# A nanobody against diadenosine hexaphosphate hydrolase

The target was diadenosine hexaphosphate hydrolase from Rhodobacterales, possibly just one domain of it. The site comprised its largely hydrophobic N-terminal helical region and neighbouring loops and strands.

Target sequence: MTEGLMKTWTDLVQPLLRRPRQLQVAAICYRDAPLGRQVLLITSRGTGRWIVPKGWPIDGLNAVEAALQEAWEEAGVKARVERAEPAGHFDYDKRHDEGYETPVEAHVFKVCIDRLEDSYPEAGERDRQWFTPEEAANRVQEPGLQAILRQM

Starting nanobody: QVQLVESGGGLVQAGASLRLSCAASGSIFTLRNAAIGWYRQAPGKQRELVAAIVLYDGATNYADSVKGRFTISRDRAKNMVYLQMNSLKPEDTAVYYCNFGLERRGKLTESWGQGTQVTVSS

Co-folded model of the target and the binder:
Amino acid sequence: MTEGLMKTWTDLVQPLLRRPRQLQVAAICYRDAPLGRQVLLITSRGTGRWIVPKGWPIDGLNAVEAALQEAWEEAGVKARVERAEPAGHFDYDKRHDEGYETPVEAHVFKVCIDRLEDSYPEAGERDRQWFTPEEAANRVQEPGLQAILRQM
Amino acid sequence: QVQLVESGGGLVQAGASLRLSCAASGSIFTLRNAAIGWYRQAPGKQRELVAAIVLYDGATNYADSVKGRFTISRDRAKNMVYLQMNSLKPEDTAVYYCNFGLERRGKLTESWGQGTQVTVSS
Repeated sequence: MTEGLMKTWTDLVQPLLRRPRQLQVAAICYRDAPLGRQVLLITSRGTGRWIVPKGWPIDGLNAVEAALQEAWEEAGVKARVERAEPAGHFDYDKRHDEGYETPVEAHVFKVCIDRLEDSYPEAGERDRQWFTPEEAANRVQEPGLQAILRQM
Repeated sequence: QVQLVESGGGLVQAGASLRLSCAASGSIFTLRNAAIGWYRQAPGKQRELVAAIVLYDGATNYADSVKGRFTISRDRAKNMVYLQMNSLKPEDTAVYYCNFGLERRGKLTESWGQGTQVTVSS
């Protein structure tokens, strides 16, 4: 029934659906304090919105190691790989300087931190702040990330 | 069973603009392998896709005959897709259909609107 219309779908739509999905890694860095668990958010450089540390895969590092490297560079987090656990994934649209967006799938790891350092690569370029899991979920924009945060 | 309702068609003079709207049912903008397309069918011709938008990320594509004149867009909050048609020509005269397509594991499932007539007079 739809085979005659598939030729036009094949020409204009399939190329868009079959674009490679860009993969990132992300870290939900947490600590357990006397009044309950807290998670760390940082501001994005461009828009200043609240996000978690995230970035591209790194040659020579596995996914957890790359996520912790991003947490160090962007937020000053020191944490041990053996304490990290997979926590799902979320999708978002990455806006490019040219104004178009591409789909990104971010694979999330949660980790109890050892400490925060005050001197780190992106210190002064981003704000960082502790929130309860529910408050953090209310601050981020991505529905998949909100769901992961509420499960912390 | 996505339901689609088109609006905005009519009779206009060459050079004019029209904006078509497609109201969709359900939460379709979270589906990753889905697109809405505007097809048109002129008398005696096959139905052709002229503009498409991927619902999840907003990527678009156009037939050569409409590039630079037509713009497809989405409004996720209103569950709407629009086709802005500028610099209309008599050859744009057709019935315009909104189509929702979902492709899973190589299988395309489609839903169609009833169509709206666009007539461009000289």

Every structure and binding outcome here was computed, and none was measured. Numbering runs sequentially along each chain, without an antibody scheme. All mutations were in the nanobody, and each trial was built on and compared with the current lead, initially the starting design.

## CDR1 and CDR2

Trial 1 introduced p.Asn33Trp and p.Ala52Met and was predicted to bind worse. The original residues only grazed target Leu17 and Val13, respectively. The variant had no reliable pose, so contacts could not explain the decline.

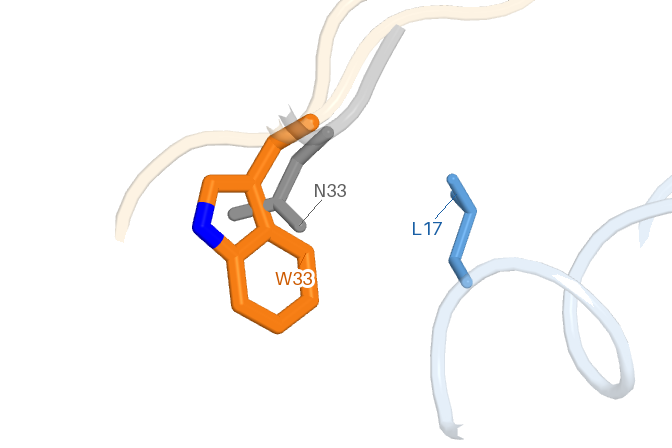
p.Asn33Trp overlaid on the earlier pose near target Leu17, with the old side chain gray, the new one orange and the target blue. The close-ups each come from a single predicted structure, whose polar contacts are dashed; the text follows the consensus of the predictions, so the two can differ.

With p.Thr30Asn and p.Arg32Phe in trial 2, computed binding went up. Arg32 had formed salt bridges with target Asp91 and Glu105, but lay near the like-charged Arg21. In a shifted pose, Phe32 packed against target Leu23, Val25, Pro57, Asn62 and Ala63, and its backbone hydrogen-bonded to Arg21. Relieving repulsion and covering nonpolar surface plausibly helped.

Unlike Thr30, Asn30 held steady contacts, touching target Asn62 and forming a backbone-to-backbone hydrogen bond with Ala63. Binder Tyr56 also gained contacts with target Leu23, Ala63 and His107. Both mutations were carried forward.

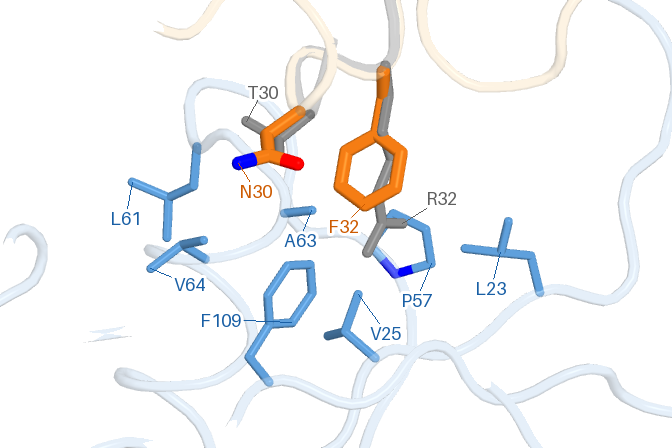
p.Arg32Phe and p.Thr30Asn near target Leu23, Val25, Pro57 and Ala63, with the old binder overlaid on the new pose.

Trial 3, combining p.Leu31Ile and p.Asn61Phe, was inferior by the score. Leu31 had only brushed target Asn62, whereas binder Asn61 touched target Leu12 and Leu16 and hydrogen-bonded to the Leu12 backbone. Phenylalanine's ring cannot make that bond, a possible cost, though no dependable pose emerged.

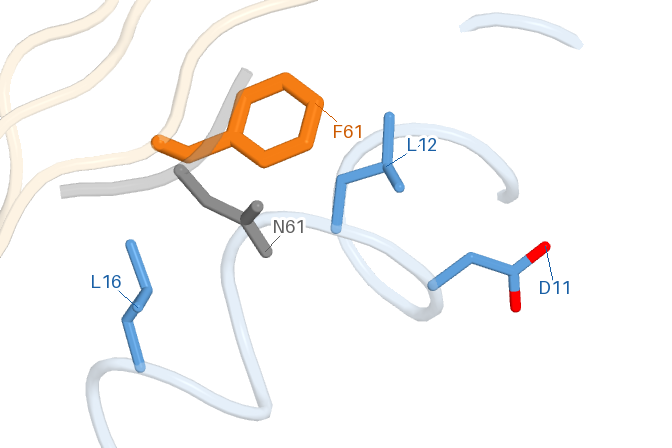
p.Asn61Phe beside target Asp11, Leu12 and Leu16.

## CDR3 and its neighbouring loops

In trial 4, p.Thr60Val and p.Asn99Phe left predicted affinity essentially unchanged. Val60, like the threonine, scarcely reached target Leu16, while Phe99 turned a glancing contact with target Trp9 into packing. Binder Leu108 gained target Met1, but binder Ala59 and Asn61 lost packing on the helix, perhaps offsetting the gains. Neither mutation was kept.

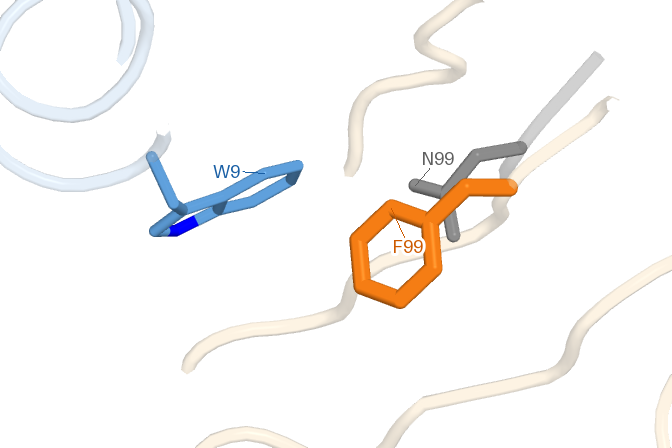
p.Asn99Phe beside target Trp9.

Trial 5 paired p.Phe32Arg with p.Glu103Leu, and computed binding fell sharply. The model could not place this variant confidently. Arginine presumably suited the nonpolar patch poorly, and leucine could not reproduce Glu103's salt bridge to target Arg18 or its hydrogen bonds to Trp9 and Gln14.

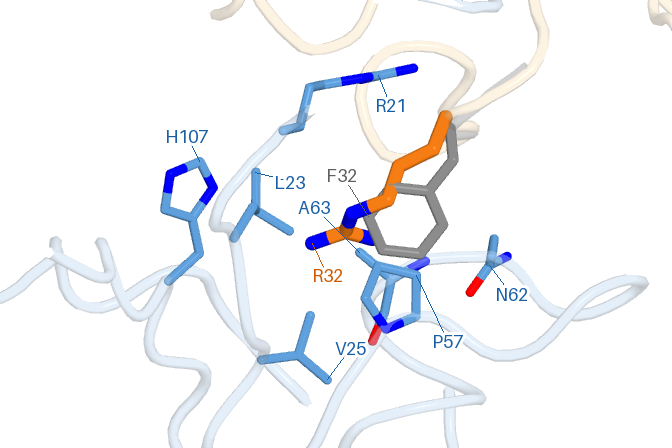
p.Phe32Arg overlaid on the earlier pose near target Arg21, Leu23, Val25 and Pro57.

After p.Arg104Gly and p.Arg105Tyr in trial 6, predicted affinity decreased. The arginines had only skimmed target Gly60 and Asp59, respectively, and the variant's pose was uncertain, leaving the result unexplained.

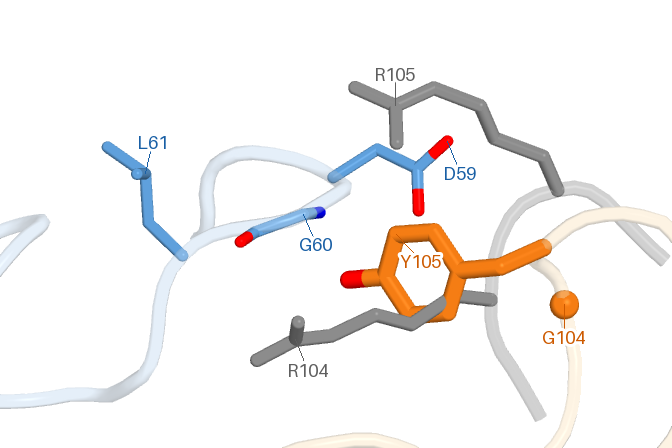
p.Arg104Gly and p.Arg105Tyr overlaid on the earlier pose near target Asp59, Gly60 and Leu61.

The pair p.Glu103Gly and p.Arg105Val made trial 7 far inferior by the score, with no trustworthy pose. Arg105's contact had been marginal, so losing Glu103's charge and hydrogen bonds was the more evident suspect. Glycine may also have loosened the loop.

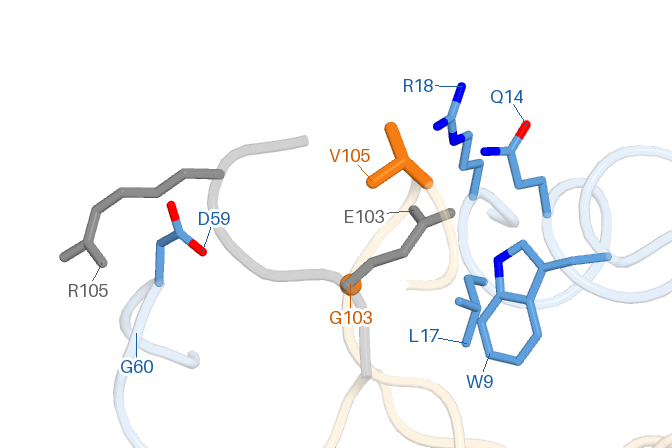
p.Glu103Gly and p.Arg105Val overlaid on the earlier pose near target Trp9, Gln14, Arg18 and Asp59.

Trial 8 carried p.Phe32Gly and p.Asp57Asn and was predicted to bind much worse. Glycine removed the ring from the nonpolar patch, and neutral asparagine could not keep Asp57's salt bridges to target Arg19 and Arg21. Either loss might explain why no convincing pose was found.

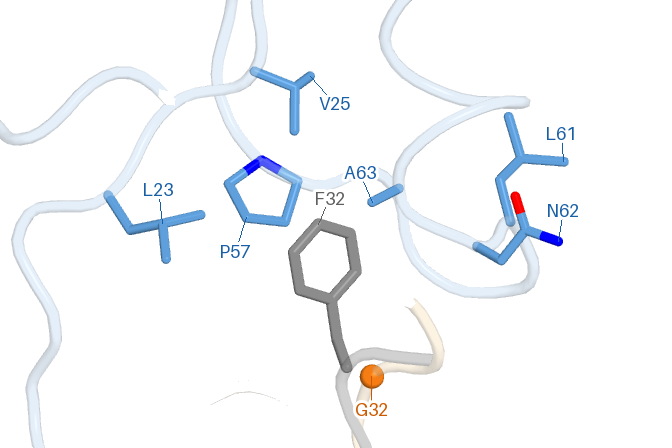
p.Phe32Gly overlaid on the earlier pose near target Leu23, Val25, Pro57 and Ala63.

For p.Leu31Ile with p.Gly101Asp, in trial 9, computed binding dropped steeply. Leu31 and Gly101 had made only faint contact with target Asn62 and Trp9, respectively, and the variant could not be placed reliably. Contacts offered no explanation, although replacing glycine can strain a loop.

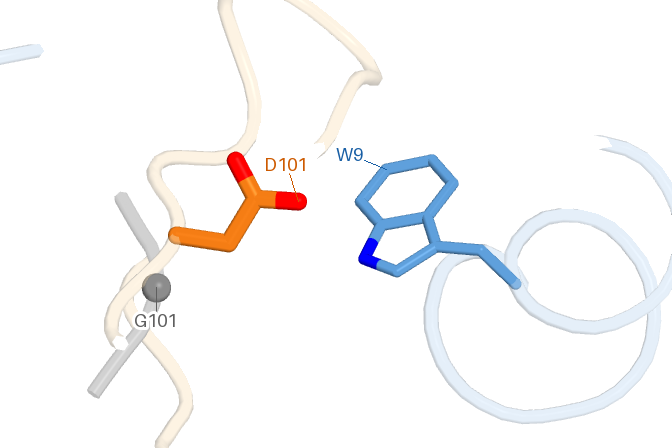
p.Gly101Asp beside target Trp9.

## Between the target's helix and its Pro57 loop

Predicted affinity increased with p.Asn33Trp and p.Ala35Ile in trial 10. Asn33 had hardly touched target Leu17 and Arg21, whereas Trp33 spanned Leu17, Pro57, Ile58 and Asp59. Position 35 exchanged target Trp9 for Val13, Leu16 and Leu17, aliphatic partners suited to isoleucine. Binder Arg105 gained a backbone hydrogen bond to target Asp59, though a few helix contacts lapsed.

Both mutations joined the current lead. The same tryptophan had fared poorly in trial 1, suggesting that its partner mutation or the surrounding design mattered.

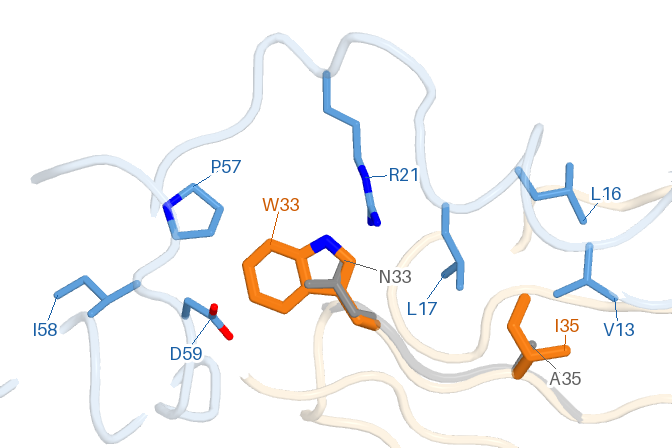
p.Asn33Trp and p.Ala35Ile among target Val13, Leu16, Leu17, Pro57, Ile58 and Asp59.

Trial 11, with p.Phe32Ala and p.Asp57Met, was markedly inferior by the score and lacked a credible pose. Alanine was probably too small to replace the ring, and methionine offered no charge to target Arg19 and Arg21. As in trial 8, the two losses could not be separated.

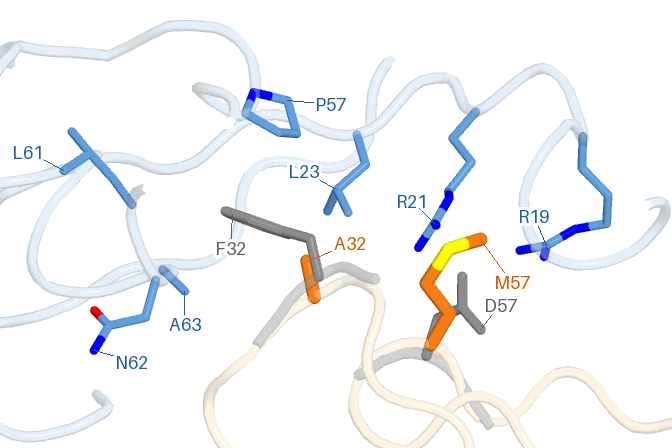
p.Phe32Ala and p.Asp57Met overlaid on the earlier pose near target Arg19, Arg21, Leu23 and Pro57.

When trial 12 introduced p.Tyr56Thr and p.Leu108Val, predicted affinity decreased greatly. Tyr56 had packed against target Leu23, Ala63 and His107, hydrogen-bonding to the histidine, while Leu108 rested on target Trp9. The shorter replacements may have fallen short of these partners, but the pose was too uncertain to tell.

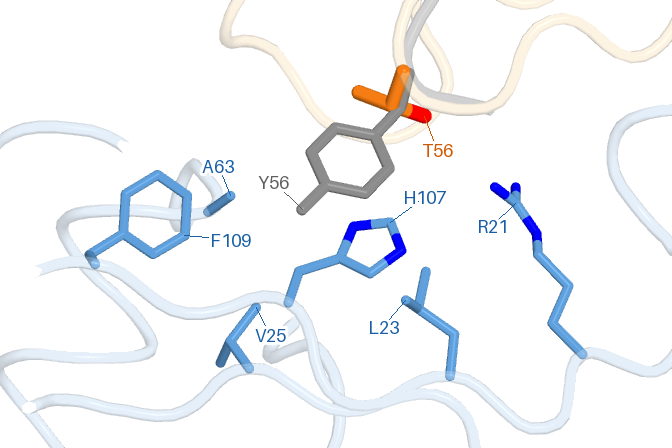
p.Tyr56Thr overlaid on the earlier pose near target Leu23, Ala63 and His107.

## Along the target's N-terminal region

Trial 13 combined p.Leu108Phe and p.Glu110Tyr and was superior by the score. Phe108 kept leucine's contact with target Trp9 and added Leu17. Tyr110 lay against target Met1, where glutamate had held no steady contact. Broader hydrophobic coverage was a likely reason, and both mutations were retained.

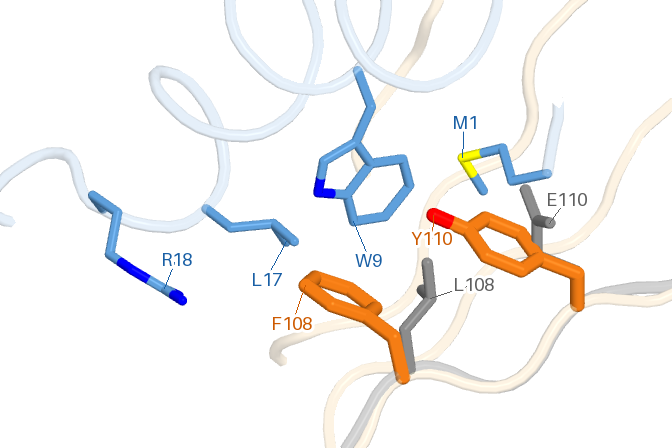
p.Leu108Phe and p.Glu110Tyr near target Met1, Trp9 and Leu17.

With p.Trp33Asp and p.Tyr110Trp, trial 14 was predicted to bind far worse. Asp33 kept target Leu17 and formed a salt bridge with Arg21, but lost Pro57, Ile58 and Asp59. Position 110 moved from target Met1 to Trp9, and binder Glu103 lost its bridge to target Arg18. The new charge pair and some added packing elsewhere apparently could not compensate.

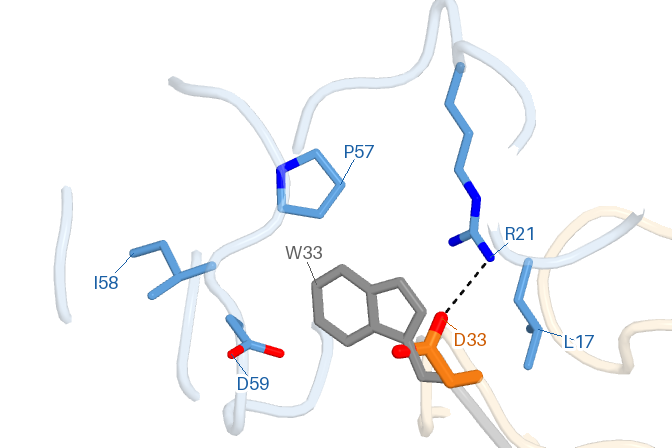
p.Trp33Asp near target Leu17, Arg21, Pro57, Ile58 and Asp59.

Trial 15 made p.Phe32Thr and p.Arg104Ala, and computed binding went down heavily, with no secure pose. Phe32 had by then also reached target Ala66, and Arg104 packed against target Gly60. The smaller side chains probably left both surfaces poorly covered.

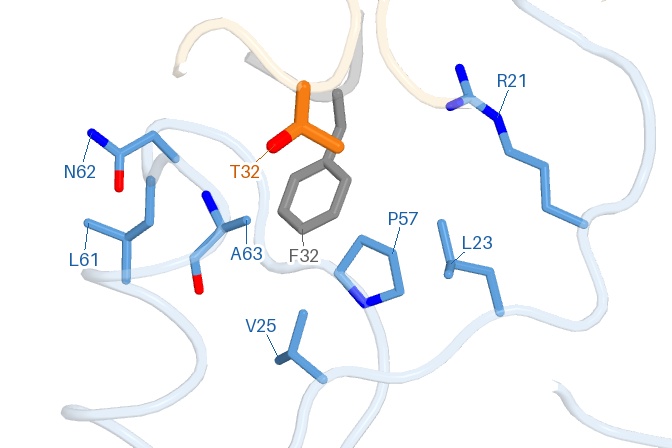
p.Phe32Thr overlaid on the earlier pose near target Leu23, Val25, Pro57 and Ala63.

The reversions p.Trp33Asn and p.Phe108Leu in trial 16 brought a large decrease in predicted affinity. Asn33 retained only target Leu17, Leu108 retained only target Trp9, and binder Glu103 again lost target Arg18. Like trial 14, this suggested that a small polar residue at 33 could not span helix and loop.

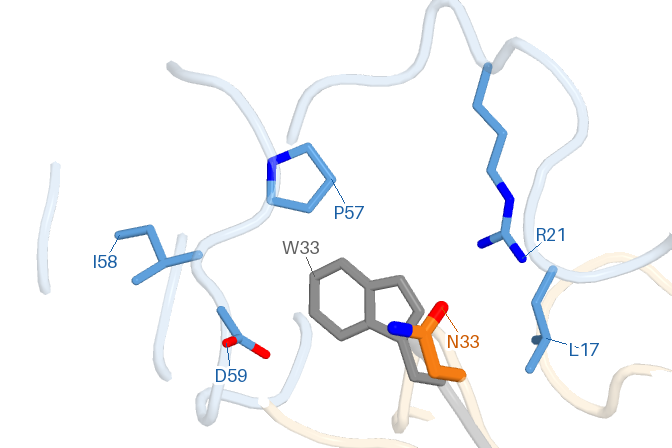
p.Trp33Asn near target Leu17, Pro57, Ile58 and Asp59.

Trial 17, pairing p.Ala52Met with p.Tyr110Glu, was predicted to bind better. Ala52 had only grazed target Val13 and Leu16, while the longer, flexible methionine packed against both and Leu12. That may have outweighed the fading of position 110's contact with target Met1, binder Ile35's loss of target Leu16 and binder Asn61's loss of target Leu12. Both mutations were kept, so methionine's appearance in trial 1 had not ruled it out.

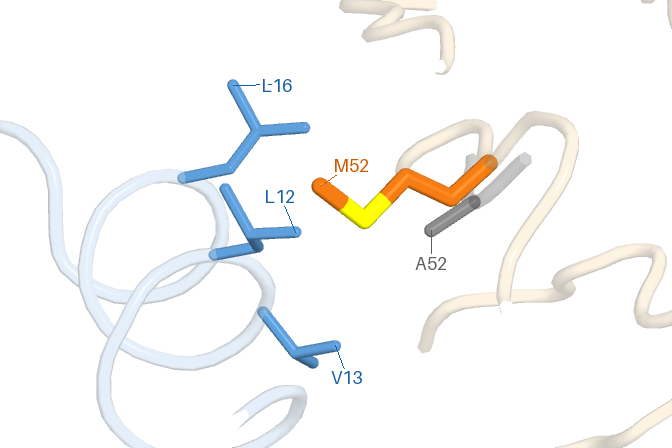
p.Ala52Met against target Leu12, Val13 and Leu16.

In trial 18, p.Phe32Arg and p.Ile35Pro sent computed binding sharply down, and the pose became unreliable. Arginine again brought charge to the nonpolar patch near target Arg21. Proline probably sacrificed Ile35's packing on target Val13 and Leu17, and may have distorted the backbone.

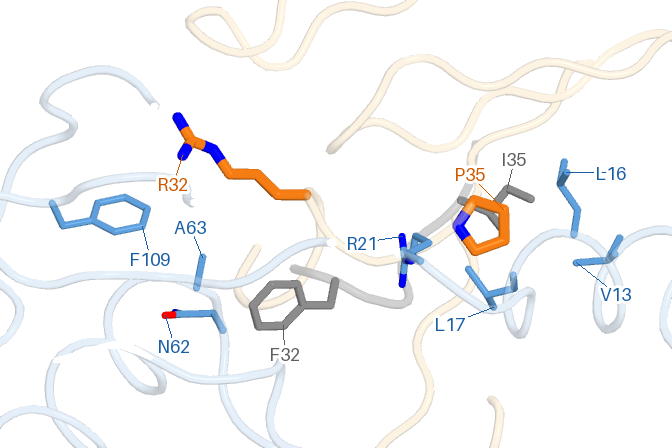
p.Phe32Arg and p.Ile35Pro overlaid on the earlier pose near target Val13, Leu17, Arg21 and Ala63.

## The whole interface

The best design came from trial 17 and carried p.Thr30Asn, p.Arg32Phe, p.Asn33Trp, p.Ala35Ile, p.Ala52Met and p.Leu108Phe. It was predicted to bind far better than the start, with a confidently modelled interface.

Final nanobody: QVQLVESGGGLVQAGASLRLSCAASGSIFNLFWAIIGWYRQAPGKQRELVAMIVLYDGATNYADSVKGRFTISRDRAKNMVYLQMNSLKPEDTAVYYCNFGLERRGKFTESWGQGTQVTVSS

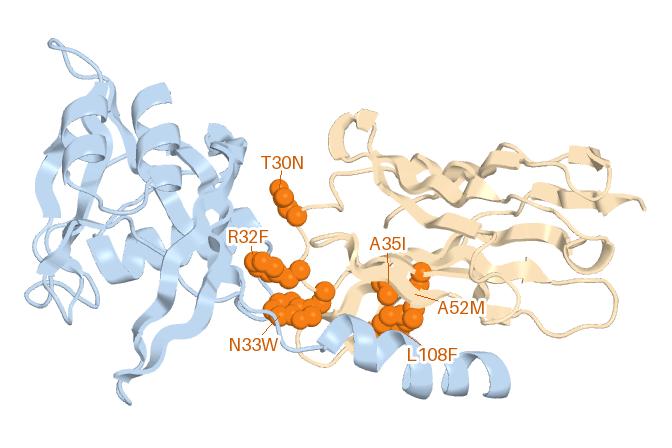
The final complex, with the target pale blue, the nanobody pale orange and side chains differing from the start as orange spheres.

Because mutations came in pairs, individual credit remained an inference. The predictions favored two aromatic residues in CDR1: Phe32 on the target's Val25, Pro57 and Ala63 patch, and Trp33 bridging target Leu17 and the Pro57 loop. They also favored hydrophobic cover for the target's N-terminal region, from binder Ile35, Met52 and Phe108, supported by the unchanged Tyr39, Leu49 and Val54.

Around this core, the preferred designs kept acidic Asp57 and Glu103 opposite the target's arginines, and Tyr56 against target His107. Binder Asn30, Arg104 and Arg105 hydrogen-bonded along target residues 59 to 63, while position 110 did not need to be aromatic. The predictions argued against small or charged residues at binder position 32, small polar ones at 33, proline at 35, shorter side chains at 56 and 108, and loss of the acid at 57 or 103.